# Designing a minibinder against lumazine synthase

Target, 6,7-dimethyl-8-ribityllumazine synthase: MATERIGIVATRFHPEIMDPMLEEALAKAKELGVTVTKVCRVPGSFDLPLLAQQLLRREDVDGVVTLGALVTGETDHDQLIAYAAAEALTRLSLEYKKPVTLGITGPQQTYEQAVARIPRAGEIVESCVHMIRELRDL

Starting binder, 81 residues: SDEDEEENYALLLLLFHTLVQFINFQEDLDLTLDELDELAEKIVEKYLAEGGSPADVLESMLSPEGFEEIFEDIEEVVRAT

Here is the predicted structure of the unmutated complex.
Amino acid sequence: MATERIGIVATRFHPEIMDPMLEEALAKAKELGVTVTKVCRVPGSFDLPLLAQQLLRREDVDGVVTLGALVTGETDHDQLIAYAAAEALTRLSLEYKKPVTLGITGPQQTYEQAVARIPRAGEIVESCVHMIRELRDL
Amino acid sequence: SDEDEEENYALLLLLFHTLVQFINFQEDLDLTLDELDELAEKIVEKYLAEGGSPADVLESMLSPEGFEEIFEDIEEVVRAT
């Protein structure tokens, strides 16, 4: 078992996309042998920073993976939501000095693109673990 | 201090890697971890060559205008790949 410990926050909206995305993330964490300390669910991508912060406060979490999907046409504000989430999560990463990876697909993606991007959740876990290791080597 | 500078440099690379990966997703690029690191380092080094310290760049990311400028630069570099 590797020593890296991650938290995961995944949205609930579009469960036919988000449940498989979470499964991909969990499978990658298992493949890498890293501990998933806690999984949190939130309604949508705008809600990710609140729970990411709670996970970052934990001493048994070295980095946080966030997962979300924004499909065009279901809201007029997908670009605003993506930008706000990215800015807030980046600020949290700096505040806590821990990686917070941005597994939010979209904005401006079709439903078909969102489905095709489900496996990319594994890449987000891999990046999180990579960055935990880079910080550890300082 | 020198230790703070080293830590700030590492945090900067981490944040830029994260933002590069975020754009990589949106563009359906298939960048490897090494390629993400290379792009992140290239952009970070560009900002540092302009005279700022790692702390200065991190402080800029805390402002809405600074974050927007950095995010747009990252988008441009990744989309050119």

The site combines target helices, the strand around V100 to T105, and neighboring loops. Binder helix 1 runs from K97 and L138 across the strand toward G106. The following loop meets R117 and R120, helix 2 lies by H130, and helices 3 and 4 cover the stretch from Y83 to L94. Residues numbered above 81 belong to the target, and lower numbers to the binder unless stated otherwise.

All structures and binding effects here are computed, not measured. Each step makes one or more replacements in the reference, the best design so far, and is compared with it.

## 1. Q26N

Q26, at the end of helix 1, rests against target G106 and hydrogen-bonds to its backbone. With Q26N in place, the binder is predicted to outperform the starting design, and it becomes the reference.

Asparagine bonds to the backbones of both I104 and G106 and lies against T105 and G106, while its own backbone bonds to R117. The shorter side chain probably places the amide better along the target's main chain.

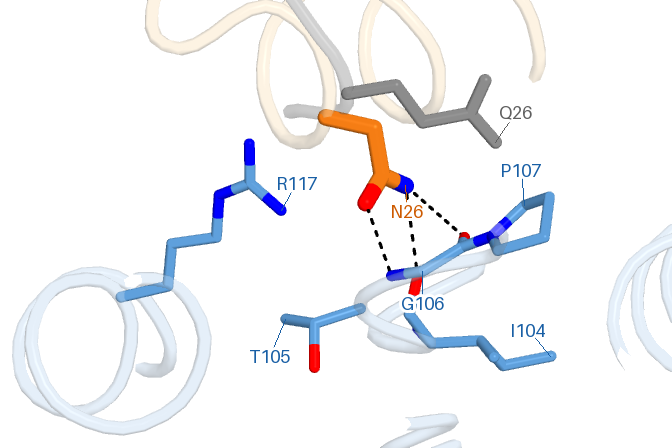
Q26N near target I104, T105, G106 and R117, with the old side chain in gray, the new one in orange and the target's residues in blue. The close-ups each come from a single predicted structure, whose polar contacts are dashed; the description keeps to bonds found in a majority of the models.

## 2. D28N

D28, in the loop after helix 1, forms a salt bridge with target R117. If D28N is made, binding is likely to be poorer, so D28 stays.

Asparagine still hydrogen-bonds to R117, and elsewhere Q21 loses its bond to S127. Since the shape hardly changes, the negative charge seems to be what suits this arginine.

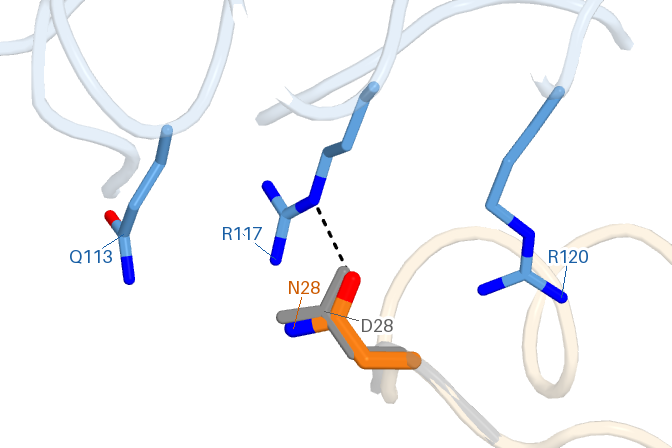
D28N with target Q113, R117 and R120.

## 3. H17K/S63D

H17 in helix 1 bonds to target S127 and lies against M131, while loop residue S63 only grazes E87. The H17K/S63D variant is predicted to be a weaker binder than the reference and is dropped.

K17 forms a salt bridge with E134 but gives up both histidine contacts, and Q21 also lets go of S127. D63 finds no lasting partner. The new ion pair may not repay these losses, though an aspartate near E87 could also be at fault.

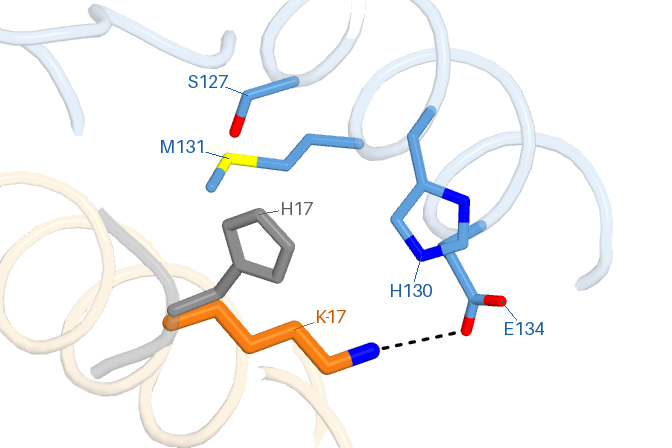
H17K with target S127, H130, M131 and E134.

## 4. L11K/F22L

In helix 1, L11 touches target L94 and K97, and F22 covers L102 and I104. L11K/F22L makes predicted binding far weaker, and neither is kept.

K11 retains only L94, and L22 only L102. Lysine brings a positive charge near K97, while leucine appears too small to span the strand's hydrophobic side chains. Either could account for the loss.

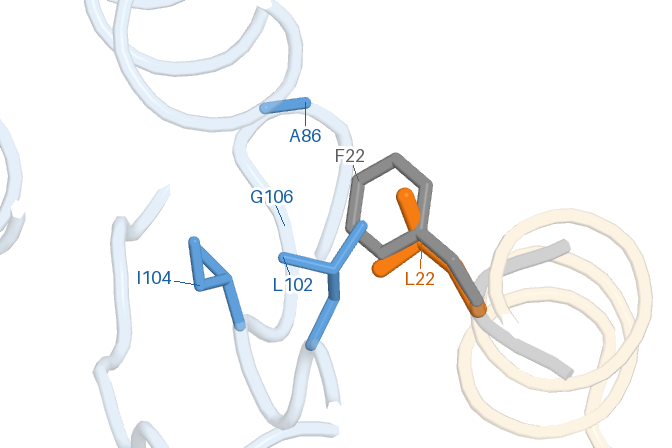
F22L with target A86, L102 and I104.

## 5. N26H

N26 holds the target backbone at I104 and G106 and also contacts T105 and R117. In the presence of N26H, modelled binding appears greatly diminished, so asparagine remains.

Histidine keeps only the contacts with G106, and a new salt bridge from D28 to R120 does not compensate. The rigid ring probably cannot reproduce the hydrogen-bond geometry of the small amide.

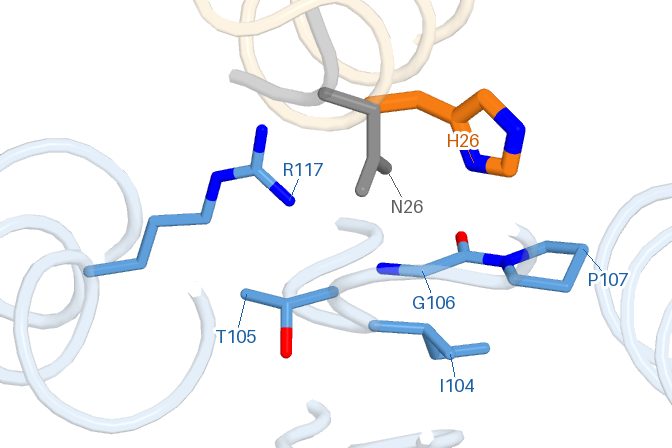
N26H with target I104, T105, G106 and R117.

## 6. Q21K/L62S

Q21 in helix 1 bonds to target S127 and the E123 backbone and touches I124. L62 in helix 3 lies against R91 and L94, with its backbone bonded to R91. Once Q21K/L62S is made, the predicted interaction is severely undermined, and the variant is discarded.

The model cannot place this binder reliably, so there are no new contacts to interpret. Losing a polar anchor and a hydrophobic contact together is a plausible cause.

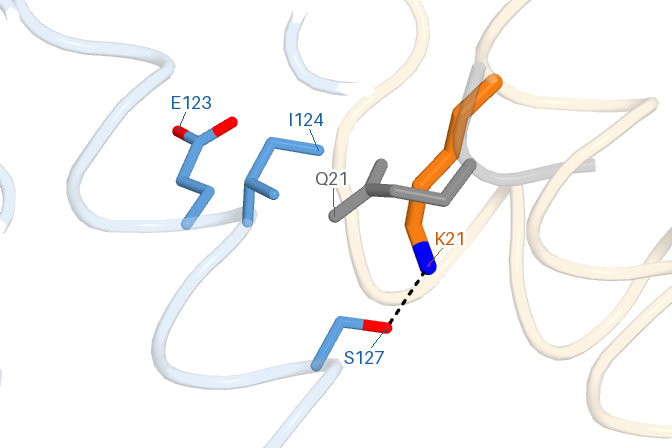
Q21K with target E123, I124 and S127.

## 7. N26Q/L58M

N26 sits along target I104 to G106, and L58 in helix 3 touches L94. With N26Q/L58M in place, the binder is expected to underperform the reference, which stands.

M58 still touches L94. Q26 bonds to the I104 and G106 backbones but loses T105 and R117. This agrees with the preference for asparagine in step 1, although methionine may contribute.

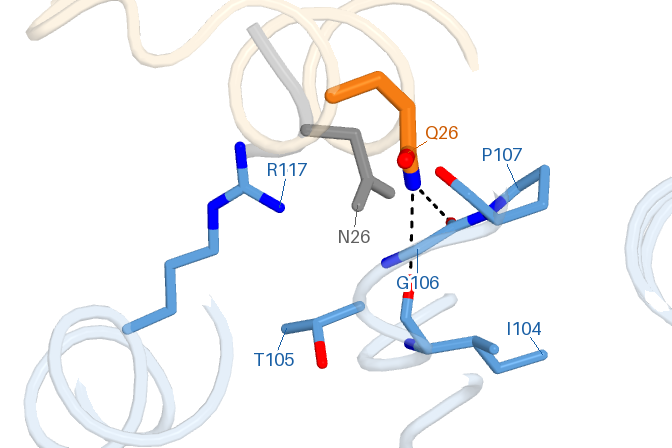
N26Q with target I104, T105, G106 and R117.

## 8. L14I/F25I

In helix 1, L14 rests on target P99, M131 and L135, and F25 contacts G103, I104, T105, R120 and I124. If L14I/F25I is made, binding is likely to be much better. This pair enters the reference.

I14 keeps the same partners, while I25 touches only R120 and I124. The contacts therefore do not explain the gain. Isoleucine may fit position 14 more snugly or relieve crowding at 25, but the effects cannot be separated.

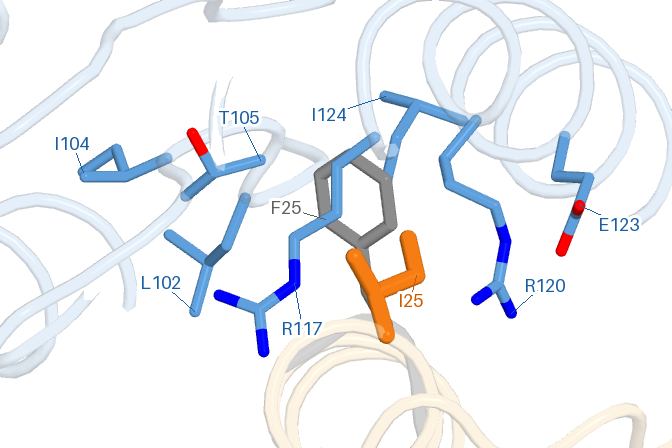
F25I with target I104, T105, R120 and I124.

## 9. F22L/N26S

F22 covers target L102 and I104, and N26 bonds to the backbone at I104 and G106. The F22L/N26S variant is a weaker binder than the reference in the prediction and is set aside.

L22 again loses I104. S26 keeps only the bond from its own backbone to R117, suggesting that serine is too short to reach the strand. Both replacements loosen contact with the same part of the target.

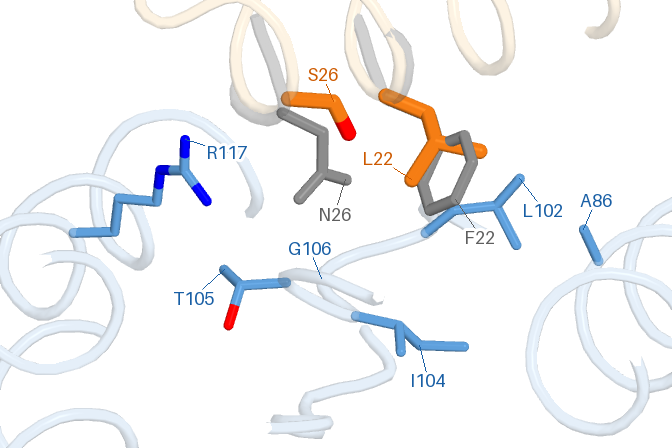
F22L and N26S with target L102, I104, T105, G106 and R117.

## 10. L11F/H17I/I25Y

L11 touches target K97, H17 engages S127 and M131, and I25 rests on R120 and I124. L11F/H17I/I25Y makes computed binding weaker, leaving the reference unchanged.

F11 adds L135, and Y25 reaches G103 and T105 and bonds to the backbones of R117 and A121. I17 keeps M131, but neither it nor Q21 bonds to S127. Those lost bonds, or the bulk of the new rings, may outweigh the added contacts.

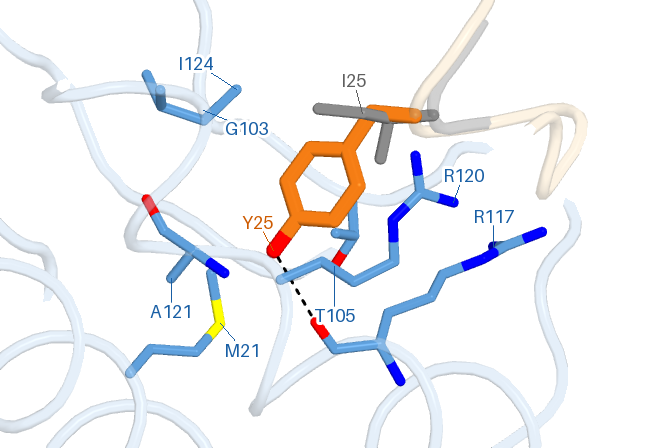
I25Y with the target's M21, G103, T105, R117, R120, A121 and I124.

## 11. A10I/F67Q

A10 in helix 1 touches target L138, and F67 in helix 4 lies across Y83, A86, E87 and T90. In the presence of A10I/F67Q, predicted binding appears sharply diminished, and both are rejected.

I10 still touches L138, whereas Q67 retains only E87. The likelier cause is that a flexible polar chain cannot cover this helix face as the ring does, though the larger residue at 10 is not tested alone.

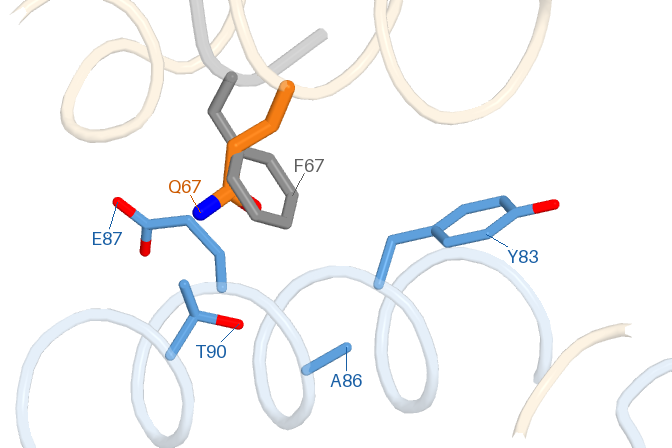
F67Q with target Y83, A86, E87 and T90.

## 12. L11Q/I25F

L11 lies against target K97, and I25 against R120 and I124. Once L11Q/I25F is made, the modelled interaction is badly undermined, so the reference stays.

Q11 trades K97 for L94, and F25 regains G103, I104 and T105. As in step 4, a polar residue at 11 accompanies a large loss. Phenylalanine also reverses part of step 8, so either replacement could be responsible.

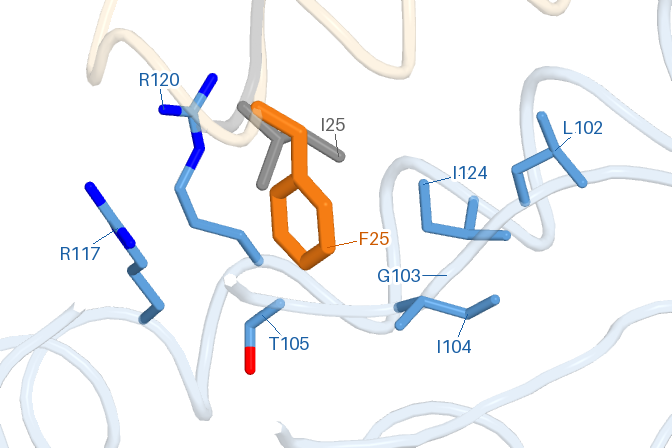
I25F with target G103, I104, T105, R120 and I124.

## 13. T18F/N26S

T18 in helix 1 touches target L102, and N26 bonds along the end of the same strand. With T18F/N26S in place, the binder is predicted to underperform the reference and is not retained.

F18 spreads over P99 to L102 and reaches S127, C128 and M131. S26 again loses the bonds to I104 and G106. The ring may crowd the site or simply fail to offset the serine.

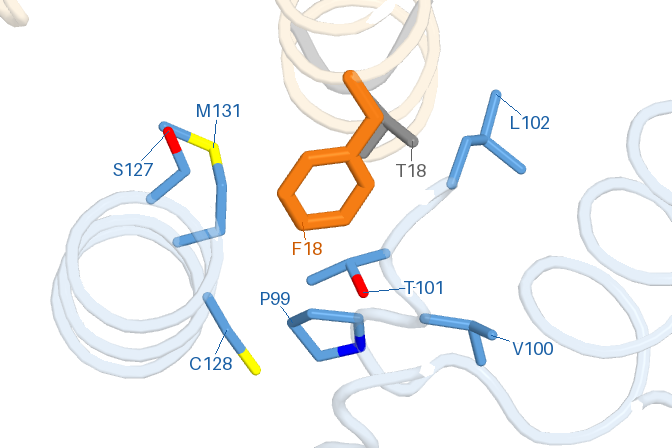
T18F with target P99 to L102, S127, C128 and M131.

## 14. T18S/N24A/L29K

T18 touches target L102, N24 in helix 1 only brushes R120 and E123, and loop residue L29 bonds to R120 through its backbone. If T18S/N24A/L29K is made, binding is likely to be better. All three are carried forward.

S18 keeps L102 and adds a hydrogen bond to the V100 backbone. A24 has no persistent contact, and K29 preserves the bond to R120. The new serine bond is an attractive explanation, but alanine may also stabilize the helix, and lysine may suit the loop better than leucine.

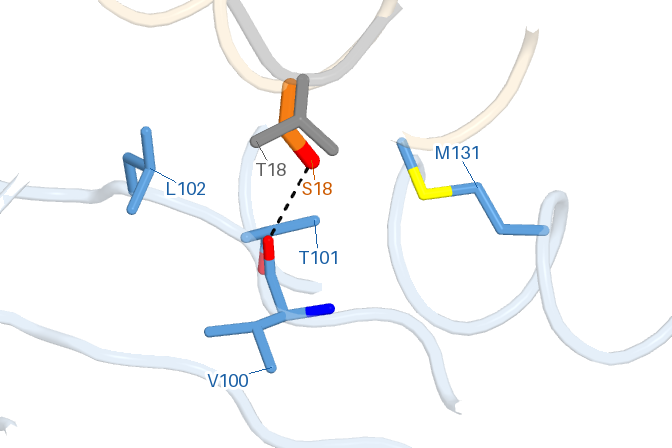
T18S with target V100, T101, L102 and M131.

## 15. S63T

S63, in the loop between helices 3 and 4, makes only glancing contact with target R91. The S63T variant is predicted to bind about as well as the reference, which is kept.

Threonine just brushes E87 instead. The position seems too peripheral for an added methyl group to matter.

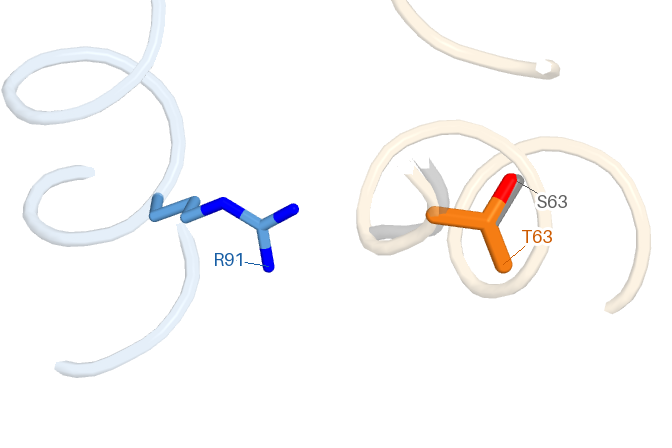
S63T with target R91.

## 16. P64G

P64, at the start of helix 4, skims target Y83, E87 and R91. P64G leaves predicted binding much the same and is not adopted.

Glycine has the same faint contacts, while distant E7 loses touch with L138. The proline ring apparently contributes little to the interface.

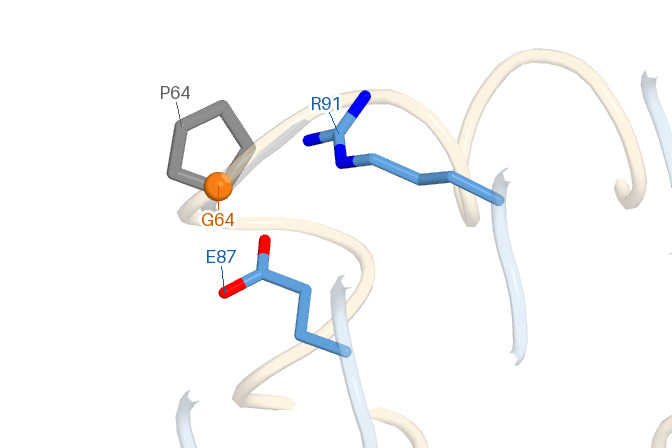
P64G with target E87 and R91.

## 17. L62M/S63T

L62 rests on target L94 and bonds to R91 through its backbone, and S63 grazes R91. In the presence of L62M/S63T, computed binding appears essentially unaffected, so the reference stands.

M62 preserves both interactions and also lies against R91, while T63 brushes E87. With S63T neutral on its own, methionine looks like an acceptable hydrophobic substitute.

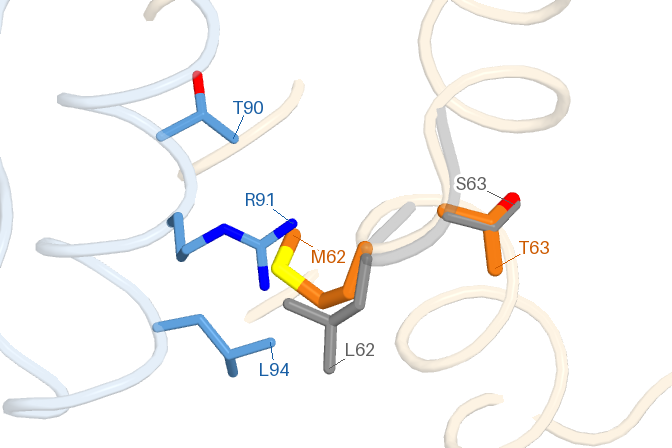
L62M and S63T with target T90, R91 and L94.

## The best design

The best design comes from step 14 and carries L14I/T18S/N24A/F25I/Q26N/L29K. It is predicted to bind far better than the start, with a confidently modelled interface.

Final sequence: SDEDEEENYALLLILFHSLVQFIAINEDKDLTLDELDELAEKIVEKYLAEGGSPADVLESMLSPEGFEEIFEDIEEVVRAT

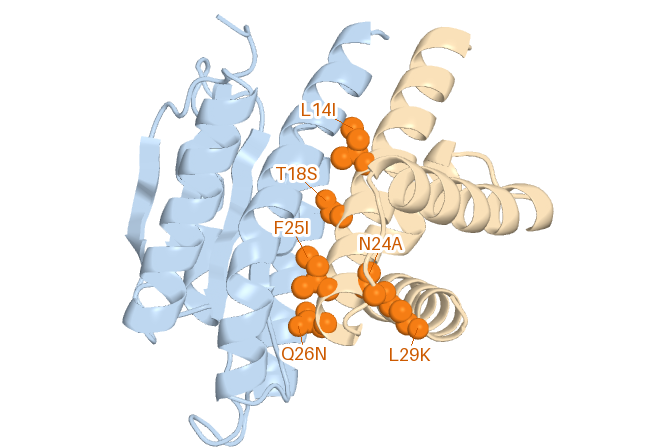
The final complex, with the target in pale blue, the binder in pale orange and the side chains that differ from the start as orange spheres.

## What this target wants

Helix 1 carries most of the interface. The clearest predicted preferences, from single replacements, are for asparagine at 26, bonded to the target backbone at I104 and G106, and a negative charge at 28, facing R117.

On evidence from combined replacements, the predictions favor isoleucine at 14, against P99, M131 and L135, and at 25, against R120 and I124. They also favor a small hydroxyl at 18 near V100, histidine at 17 and glutamine at 21 bonded to S127, leucine at 11, and phenylalanines at 22 and 67 over L102/I104 and the Y83 helix. Position 62 accepts leucine or methionine beside L94, and positions 63 and 64 tolerate the small changes tested alone.

The predictions disfavor histidine or glutamine at 26 and a neutral amide at 28. Less certainly, they argue against serine at 26, polar residues at 11, 62 or 67, leucine at 22, and aromatic rings at 25. Bulk added merely to touch more of the target is also best avoided, since wider contact repeatedly accompanies weaker predicted binding.